The binder covered a largely helical surface of a TyeA family type III secretion system gatekeeper subunit from Spartinivicinus. Acidic and amide side chains surrounded a small nonpolar patch on this surface, next to a short loop. The binder was a 124-residue nanobody, numbered sequentially along its chain rather than by an antibody scheme.

Target sequence: MYNKEQFFKDLLVLQDKSWVRANDIDNFVNALNLKDAEEVIGFLQQFKQLVREIPVEAFNDMDHRFNLLEAIQEALDIAIEKEEDELQ

Starting design: QVQLVESGGGSVQAGGSLRLSCAASGSISSFHAMAWFRQAPGKGREGVAVIRRRPHYADAVKGRFTISQDNAKNTLYLQMNSLKPEDTAMYYCAAKKYYRLLSTYFDPSSYDYWGQGTQVTVSS

This is the structural model for those sequences.
Amino acid sequence: MYNKEQFFKDLLVLQDKSWVRANDIDNFVNALNLKDAEEVIGFLQQFKQLVREIPVEAFNDMDHRFNLLEAIQEALDIAIEKEEDELQ
Amino acid sequence: QVQLVESGGGSVQAGGSLRLSCAASGSISSFHAMAWFRQAPGKGREGVAVIRRRPHYADAVKGRFTISQDNAKNTLYLQMNSLKPEDTAMYYCAAKKYYRLLSTYFDPSSYDYWGQGTQVTVSS
């Protein structure tokens, strides 16, 4: 299970960016060395939910919280689309 | 550390067939994907065929080449039919250990393990 201490460390790295892109999420995911697409999708869904549970007031910038959630969702959409193409 | 060793290359006349093999020192079921790449003289390395859940092919080889794998033998295959002089190249086996979100499967920079290559020469 992805532990709370590692979550906060990863969140801080992403919060140091002025604008988070799917490429930044890609770099983060790649460091996990996960073999299967299902593991990556599950992880991104979990990470997205953990970010949503942080109160908006805890972010230095409300646009950054929204940007982070959008970047995670973009990464999810890419991963899901790649798997849908594989199944066809 | 995984080693990949290709075999089955050689010289053949146009219209002929060859079957390439890539023997892996470890379990190929542990890889996210495997692929064949090729490099012709004076050109960059290009993707030929990739296999994950199903096979994928470069347009230049669709309908002529078939990628397959035998997990029990830890071997990847490339059946090459209706060979053309343009297929002349060094052929490389490659393996991708982990899922990478933004990289494509035909991008050689995304592959972790490489064989030494086997030469295929197609004469007219």
């Amino acid at each position: 299970m992805y532990n709370k201490e590692q979550f906060f460390k990863d969140l801080l790295v992403l919060q140091d960016k002025s604008w988070v892109r799917a490429n930044d999420i890609d770099n983060f995911v790649n460091a996990l060395n996960l073999k299967d697409a299902e593991e990556v999708i599950g992880f991104l869904q979990q990470f997205k939910q953990l970010v949503r549970e942080i109160p908006v007031e805890a972010f230095n910038d409300m646009d950054h919280r929204f940007n982070l959630l959008e970047a995670i969702q973009e990464a999810l959409d890419i991963a899901i689309e790649k798997e849908e193409d594989e199944l066809q | 550390q995984v080693q990949l060793v290709e075999s089955g290359g050689g010289s053949v006349q146009a219209g002929g067939s060859l079957r390439l093999s890539c023997a892996a020192s470890g379990s190929i079921s542990s890889f996210h994907a495997m692929a064949w790449f090729r490099q012709a003289p004076g050109k960059g390395r290009e993707g030929v065929a990739v296999i994950r859940r199903r096979p994928h092919y470069a347009d230049a080889v669709k309908g002529r080449f078939t990628i397959s794998q035998d997990n029990a033998k830890n071997t990847l295959y490339l059946q090459m039919n209706s060979l053309k002089p343009e297929d002349t190249a060094m052929y490389y086996c490659a393996a991708k250990k982990y899922y990478r979100l933004l990289s494509t499967y035909f991008d050689p920079s995304s592959y972790d393990y490489w064989g030494q290559g086997t030469q295929v020469t197609v004469s007219s």

In the starting design, CDR1 met the target loop at Lys35, CDR2 faced the target's acidic Glu38, Glu83 and Glu86, and CDR3 lay across its Asp26, Val40, Ala75, Ile78 and Ala79. All structures and effects described here are computed predictions, plausible but not verified by measurement. Every replacement was made in the binder, and each variant was built on and compared with the template, meaning the best design up to that point.

## Phe31Asp

The Phe31Asp variant was assessed first, and its predicted binding was far weaker than that of the template. Phe31, in CDR1, had only grazed the target's Lys35, yet with aspartate the binder could not be placed reliably. So marginal a contact did not explain the loss. The ring may instead have supported the shape of CDR1.

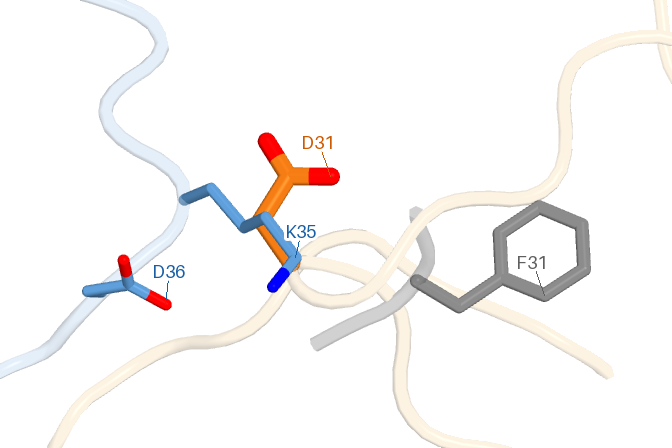
Phe31Asp is laid onto the template's pose near target Lys35 and Asp36, with the old side chain gray, the new one orange and target residues blue. Only one of the repeated predictions is pictured each time, with dashes for its possible hydrogen bonds; the description keeps to bonds found in a majority of the models.

## Ser103Val

After Ser103Val, the binder was predicted to bind about as before. Both side chains at this CDR3 position only brushed the target's Lys82, so exchanging a hydroxyl for a small nonpolar branch apparently mattered little. The template was retained.

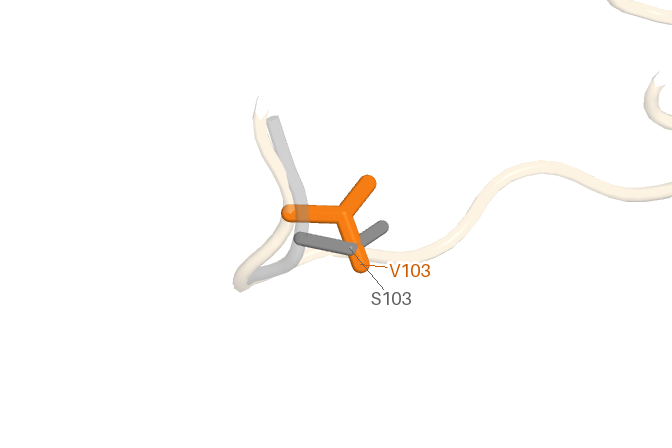
Ser103Val is shown with no target residue close enough to be drawn.

## Tyr99Phe

When Tyr99Phe was applied, predicted binding went up. Tyr99, in CDR3, had packed against the target's Ala37 and Val40 and made a backbone hydrogen bond with Leu34. Phenylalanine kept these contacts, extended the backbone pairing to Lys35, and also lay against Asp36, Ala79 and Lys82.

Removing the hydroxyl probably let the ring settle into a mostly nonpolar site. The gain came even though binder Arg53 lost its salt bridge to target Glu38, and binder Arg54 a hydrogen bond to the Glu86 backbone. This variant became the template.

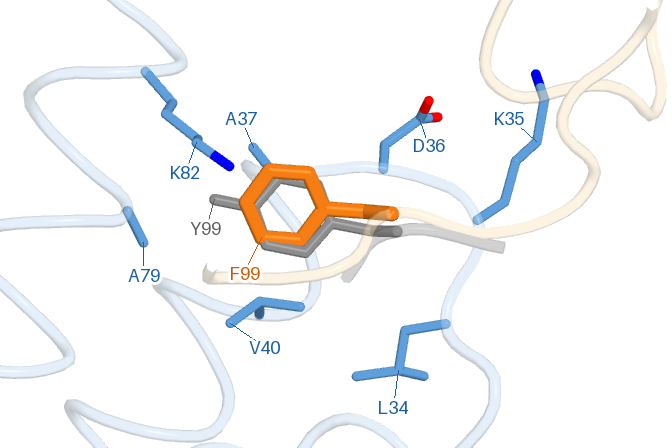
Tyr99Phe is shown among target Leu34, Lys35, Asp36, Ala37, Val40, Ala79 and Lys82.

## Phe31Ile

Taken alone, the Phe31Ile variant was expected to bind less tightly than the template. Isoleucine touched the target's Lys35 as lightly as phenylalanine had, and binder Arg53 even regained its salt bridge to target Glu38, so the contacts did not account for the decline. Nonpolar character alone seemed insufficient to replace the ring, and Phe31 stayed.

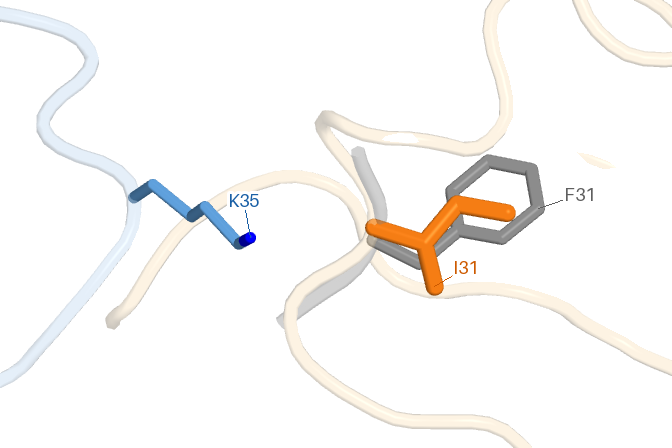
Phe31Ile is shown beside target Lys35.

## Leu101Ile

For the Leu101Ile variant, modelled binding was stronger than that of the template. Leu101, in CDR3, had packed against the target's Asp26, Ala75, Ile78 and Ala79, with a backbone hydrogen bond to Lys82. Isoleucine traded the Ala79 contact for Val40 and added a backbone hydrogen bond to Asp26. The salt bridge from binder Arg53 to target Glu38 also returned.

Because the two side chains are isomers, the benefit probably came from shape, with branching nearer the backbone fitting better between the target's helices. Ile101 was carried forward.

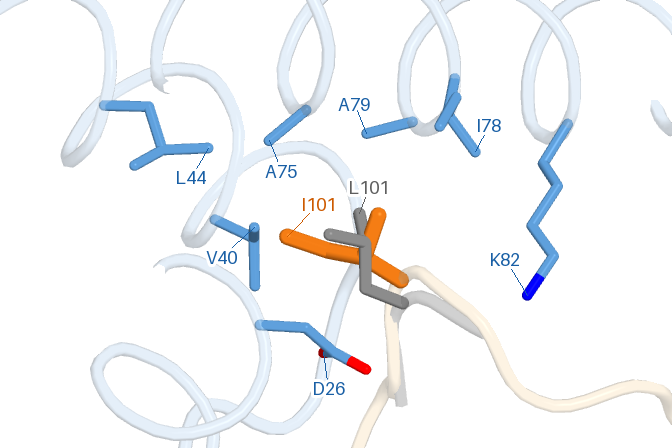
Leu101Ile is shown with target Asp26, Val40, Leu44, Ala75, Ile78, Ala79 and Lys82.

## Arg53Lys

After Arg53Lys, predicted binding was essentially unchanged. Lysine reproduced the salt bridges from this CDR2 position to the target's Glu38 and Glu83, along with the packing and backbone hydrogen bond at Glu86. Either long, positively charged side chain appeared to suit these carboxylates. The template kept Arg53.

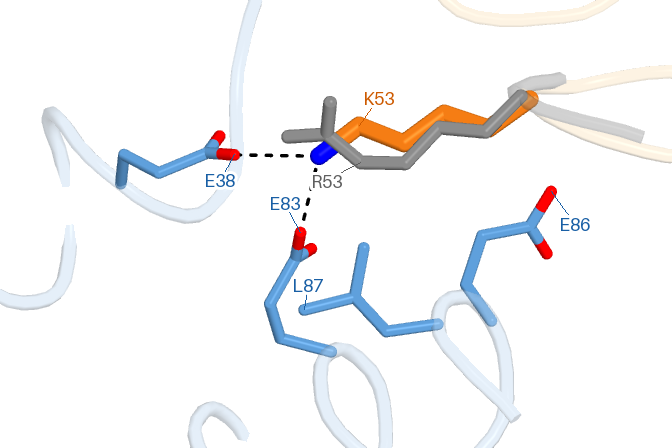
Arg53Lys is shown facing target Glu38, Glu83, Glu86 and Leu87.

## Phe99Asp

With Phe99Asp applied, predicted binding dropped sharply. No dependable binding pose remained once the ring that had rested on the target's Ala37, Val40 and Ala79 was gone. A short carboxylate would leave that nonpolar space unfilled and place a negative charge near the target's Asp36. Phe99 was retained.

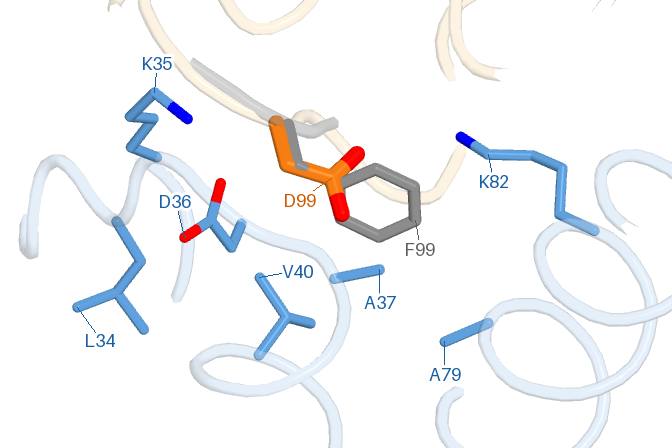
Phe99Asp is shown with target Leu34, Lys35, Asp36, Ala37, Val40, Ala79 and Lys82.

## Tyr98Arg

On its own, the Tyr98Arg variant was expected to bind about as tightly as the template. Arginine preserved the packing of this CDR3 position against the target's Asn33 and Leu34 and added hydrogen bonds to Asn30 and Asn33.

Smaller gains and losses occurred elsewhere, including loss of the backbone hydrogen bond between binder Phe99 and target Leu34. These changes may have cancelled out, and new hydrogen bonds on an exposed surface often just replace those made with water. Tyr98 stayed.

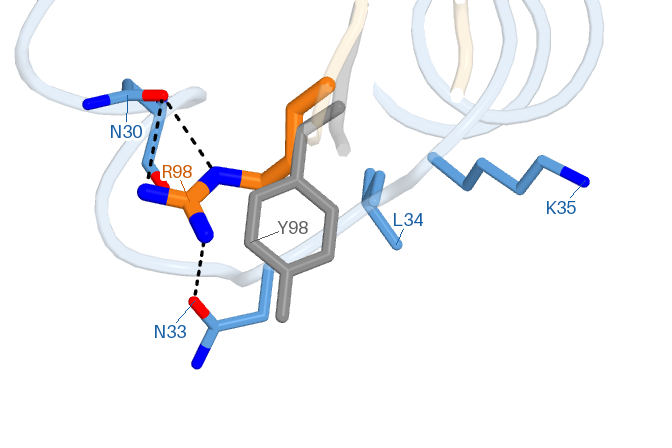
Tyr98Arg is shown next to target Asn30, Asn33, Leu34 and Lys35.

## Arg52Ile

In the Arg52Ile variant, binding was computed to be stronger than in the template. Arg52, in CDR2, had formed salt bridges with the target's Glu83 and Glu86. Isoleucine gave these up and kept only the packing against Glu86, while binder His32 gained a hydrogen bond to target Asp36.

The contacts did not fully explain the improvement. A compact aliphatic side chain may have fitted against the methylene groups of Glu86 at lower cost than a flexible, strongly hydrated arginine. This variant became the template.

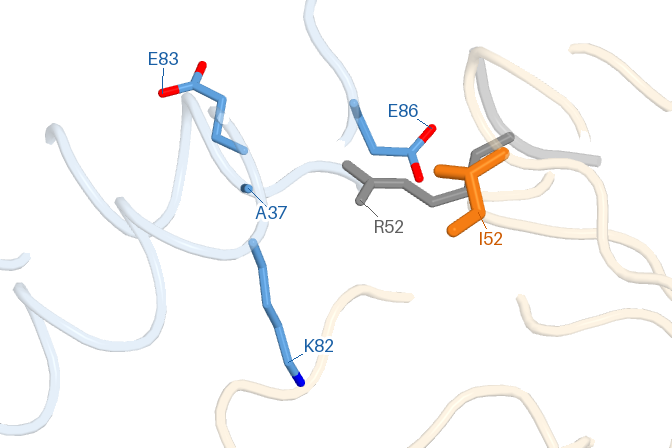
Arg52Ile is shown with target Ala37, Lys82, Glu83 and Glu86.

## Leu102Ala

After Leu102Ala, the binder was predicted to bind far more loosely. Leu102, in CDR3, had packed against the target's Asn23, Asp26 and Ile78 and made a backbone hydrogen bond to Asp26. Alanine made only glancing contact with Asp26 and Lys82.

The neighbouring binder residue Arg100 also shifted from target Asp26 and Asn27 to hydrogen bonds with Asn30 and Asn33. Leucine's bulk therefore seemed both to cover the target and to hold this part of CDR3 in place. Leu102 was kept.

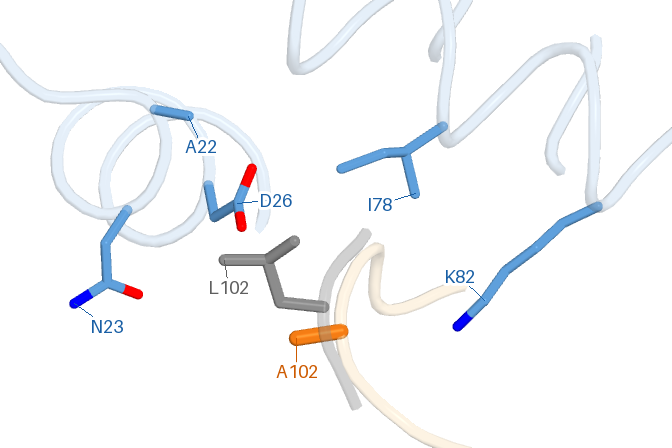
Leu102Ala is shown with target Ala22, Asn23, Asp26, Ile78 and Lys82.

## His32Tyr

When His32Tyr was introduced, predicted binding went down. His32, in CDR1, had hydrogen bonded to the target's Asp36 and to the backbone of Lys35. Tyrosine still packed against Lys35 but lost those bonds, reaching instead to pack against and hydrogen bond with Glu86.

Binder Tyr105 gained a hydrogen bond to target Asp85, while binder Arg100 lost its links to Asp26 and Asn27. Histidine's size and ring nitrogens probably matched the target loop better, and it was retained.

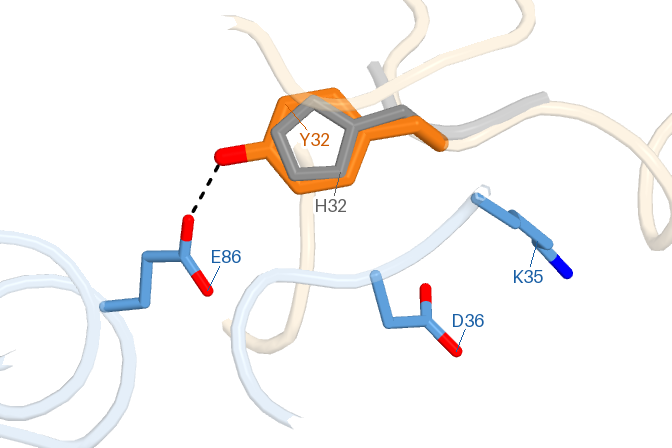
His32Tyr is shown with target Lys35, Asp36 and Glu86.

## Ser30Met

Considered alone, the Ser30Met variant was expected to bind about as well as the template. Like serine, methionine at this CDR1 position only skimmed the target's Lys35, so its extra length apparently found nothing to pack against. Minor shifts at binder Arg54 and Arg100 had no evident net effect, and Ser30 stayed.

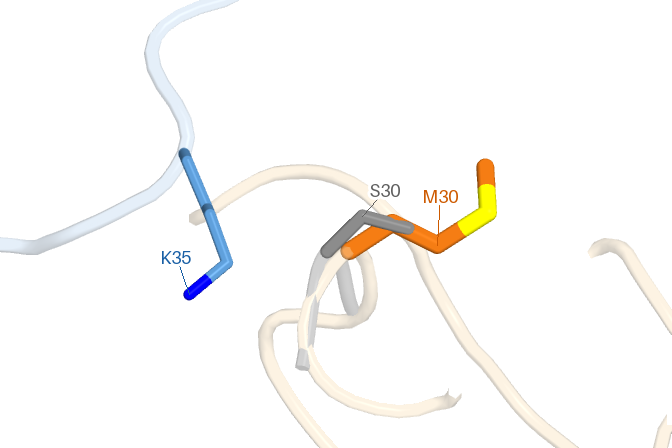
Ser30Met is shown beside target Lys35.

## Ile101Gln

Binding of the Ile101Gln variant was predicted to be far weaker than that of the template. Isoleucine had been seated against the target's Val40, Ala75 and Ile78, and with glutamine no well-defined complex was obtained. An amide in this nonpolar patch would probably shed water without finding good hydrogen-bonding partners. Ile101 was retained.

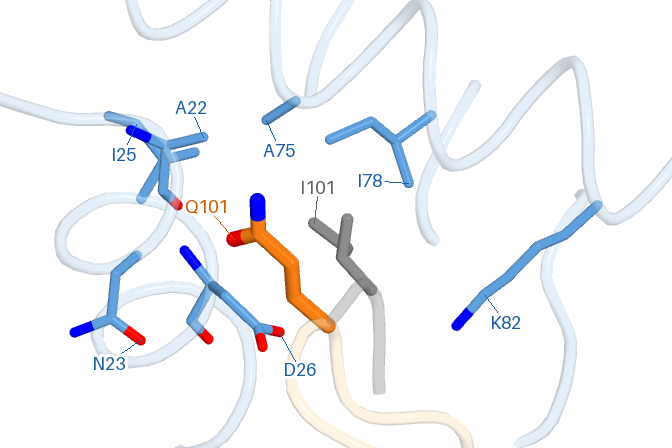
Ile101Gln is laid onto the template's pose near target Ala22, Asn23, Ile25, Asp26, Ala75, Ile78 and Lys82.

## Phe31Asn

After Phe31Asn, the binder was expected to bind much more loosely. As with aspartate, its position on the target became uncertain, although the ring had hardly touched target Lys35. Since asparagine is neutral, negative charge could not be the common cause. A structural role for phenylalanine in CDR1 fitted the aspartate, isoleucine and asparagine results alike, and it stayed.

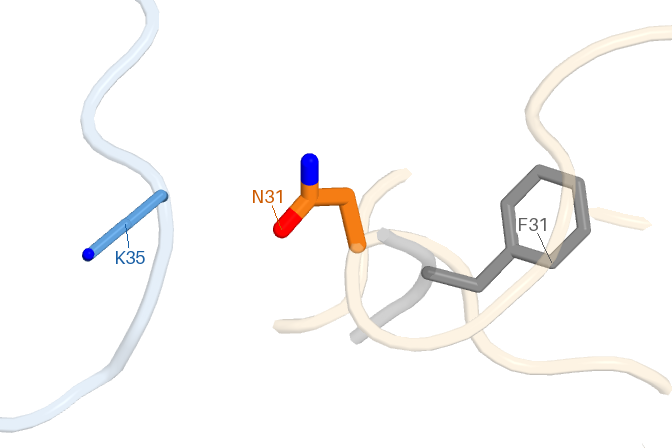
Phe31Asn is shown beside target Lys35.

## Ile52His

With Ile52His in place, computed binding fell. Histidine packed against the target's Glu86 as isoleucine had, and binder Arg53 added packing against Glu83, so no lost contact explained the result. Together with the arginine comparison, this suggested that the position preferred an aliphatic side chain to a polar one despite its acidic surroundings. Ile52 was kept.

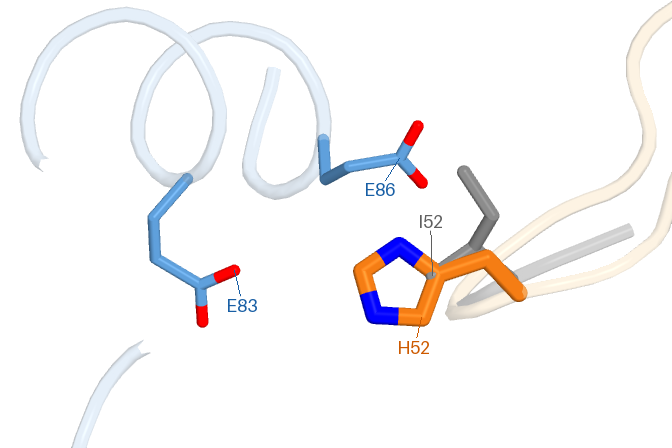
Ile52His is shown with target Glu83 and Glu86.

## Lys96Gln/Ser103Pro

Taken as a pair, Lys96Gln/Ser103Pro gave a variant predicted to bind more tightly than the template. Neither lysine nor glutamine at position 96 of CDR3 made lasting contact with the target, and Pro103 kept the backbone hydrogen bond to target Lys82 that serine made in this template. Binder Arg54 gained a salt bridge to target Asp85, and binder Leu102 exchanged its contact with Ile78 for one with Ala22.

Proline may have stiffened CDR3, or removing the lysine charge may have altered the loop's internal interactions. Neither replacement was tested alone, so neither could be credited. Both were carried forward.

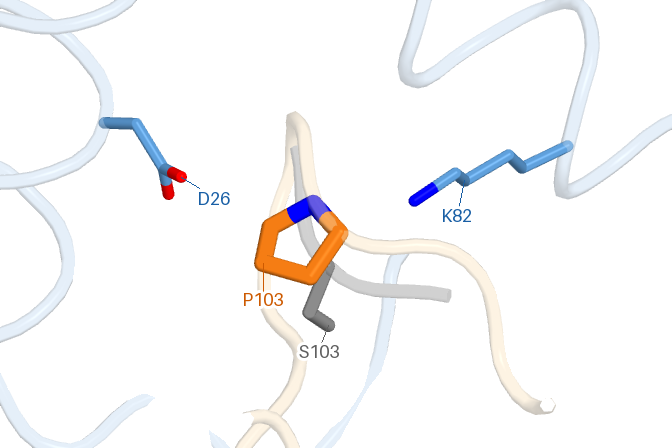
Ser103Pro is shown with target Asp26 and Lys82.

## Ser30Glu

For the Ser30Glu variant, predicted binding was on par with that of the template. Glutamate remained at the fringe of the target's Lys35 and formed no salt bridge with it. As with methionine, the position seemed too peripheral to contribute, and Ser30 was retained.

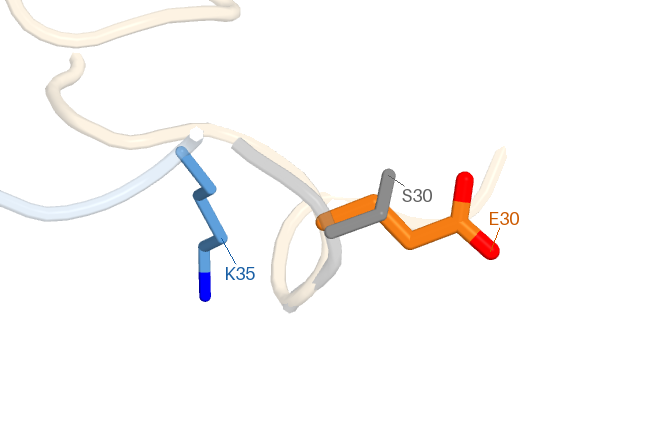
Ser30Glu is shown beside target Lys35.

## Phe31Trp/His32Thr

After Phe31Trp/His32Thr, the binder was predicted to bind far less tightly. Trp31 made no persistent contact with the target. Thr32 kept the hydrogen bond to the backbone of target Lys35 but lost histidine's packing against that residue and its bond to Asp36. Binder Ser29 also lost its backbone hydrogen bond to Lys35, and binder Arg54 its salt bridge to Asp85.

CDR1 appeared to have loosened its hold on the target loop, although the effect could not be divided between the two replacements. Neither was adopted.

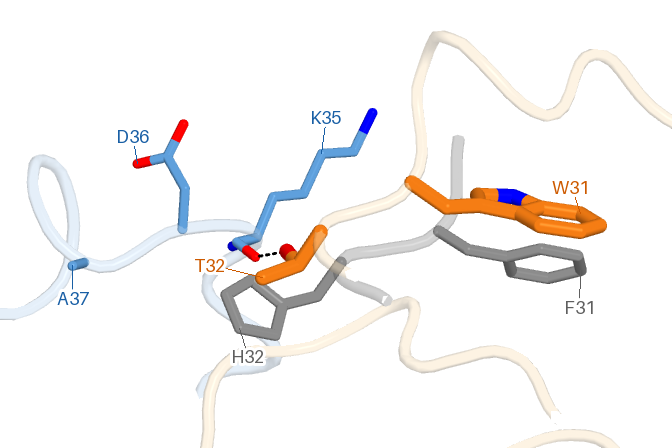
Phe31Trp/His32Thr is shown with target Lys35, Asp36 and Ala37.

## Final design and what the predictions favored

The best design carried Arg52Ile/Lys96Gln/Tyr99Phe/Leu101Ile/Ser103Pro. Its interface was modelled with confidence, and its predicted binding was far stronger than that of the starting design.

Final design: QVQLVESGGGSVQAGGSLRLSCAASGSISSFHAMAWFRQAPGKGREGVAVIIRRPHYADAVKGRFTISQDNAKNTLYLQMNSLKPEDTAMYYCAAQKYFRILPTYFDPSSYDYWGQGTQVTVSS

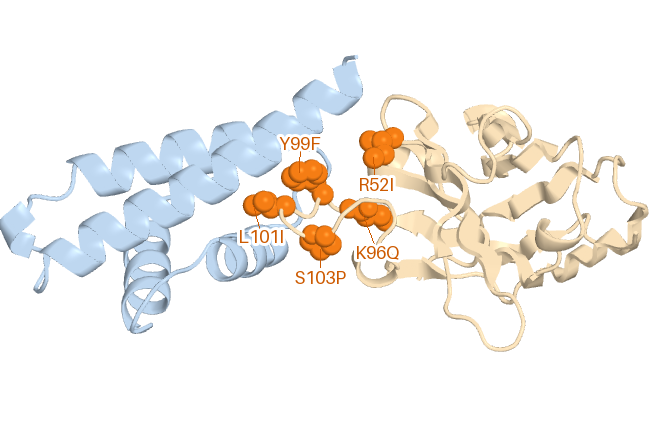
The final complex is shown with the target pale blue, the binder pale orange and the side chains that differ from the start as orange spheres.

The predictions favored a nonpolar CDR3 core on this target. Binder position 99 did best with a plain aromatic ring against target Ala37, Val40 and Ala79, position 101 with isoleucine against Val40, Ala75 and Ile78, and position 102 with leucine's bulk against Ala22, Asn23 and Asp26. Backbone hydrogen bonds to target Asp26, Leu34, Lys35 and Lys82 framed this core, and the binder's Gln96 and Pro103 were favored as a pair.

At the acidic edge, the predictions accepted arginine or lysine at binder position 53, facing target Glu38 and Glu83, but preferred isoleucine at position 52 against Glu86. In CDR1 they favored keeping Phe31, despite its slight contact, and His32, which bonded to target Lys35 and Asp36. Binder positions 30 and 98 tolerated the replacements tried. The changes to avoid, on these predictions, were charged or polar side chains at binder positions 99 and 101, a small side chain at 102, and replacement of Phe31 or His32.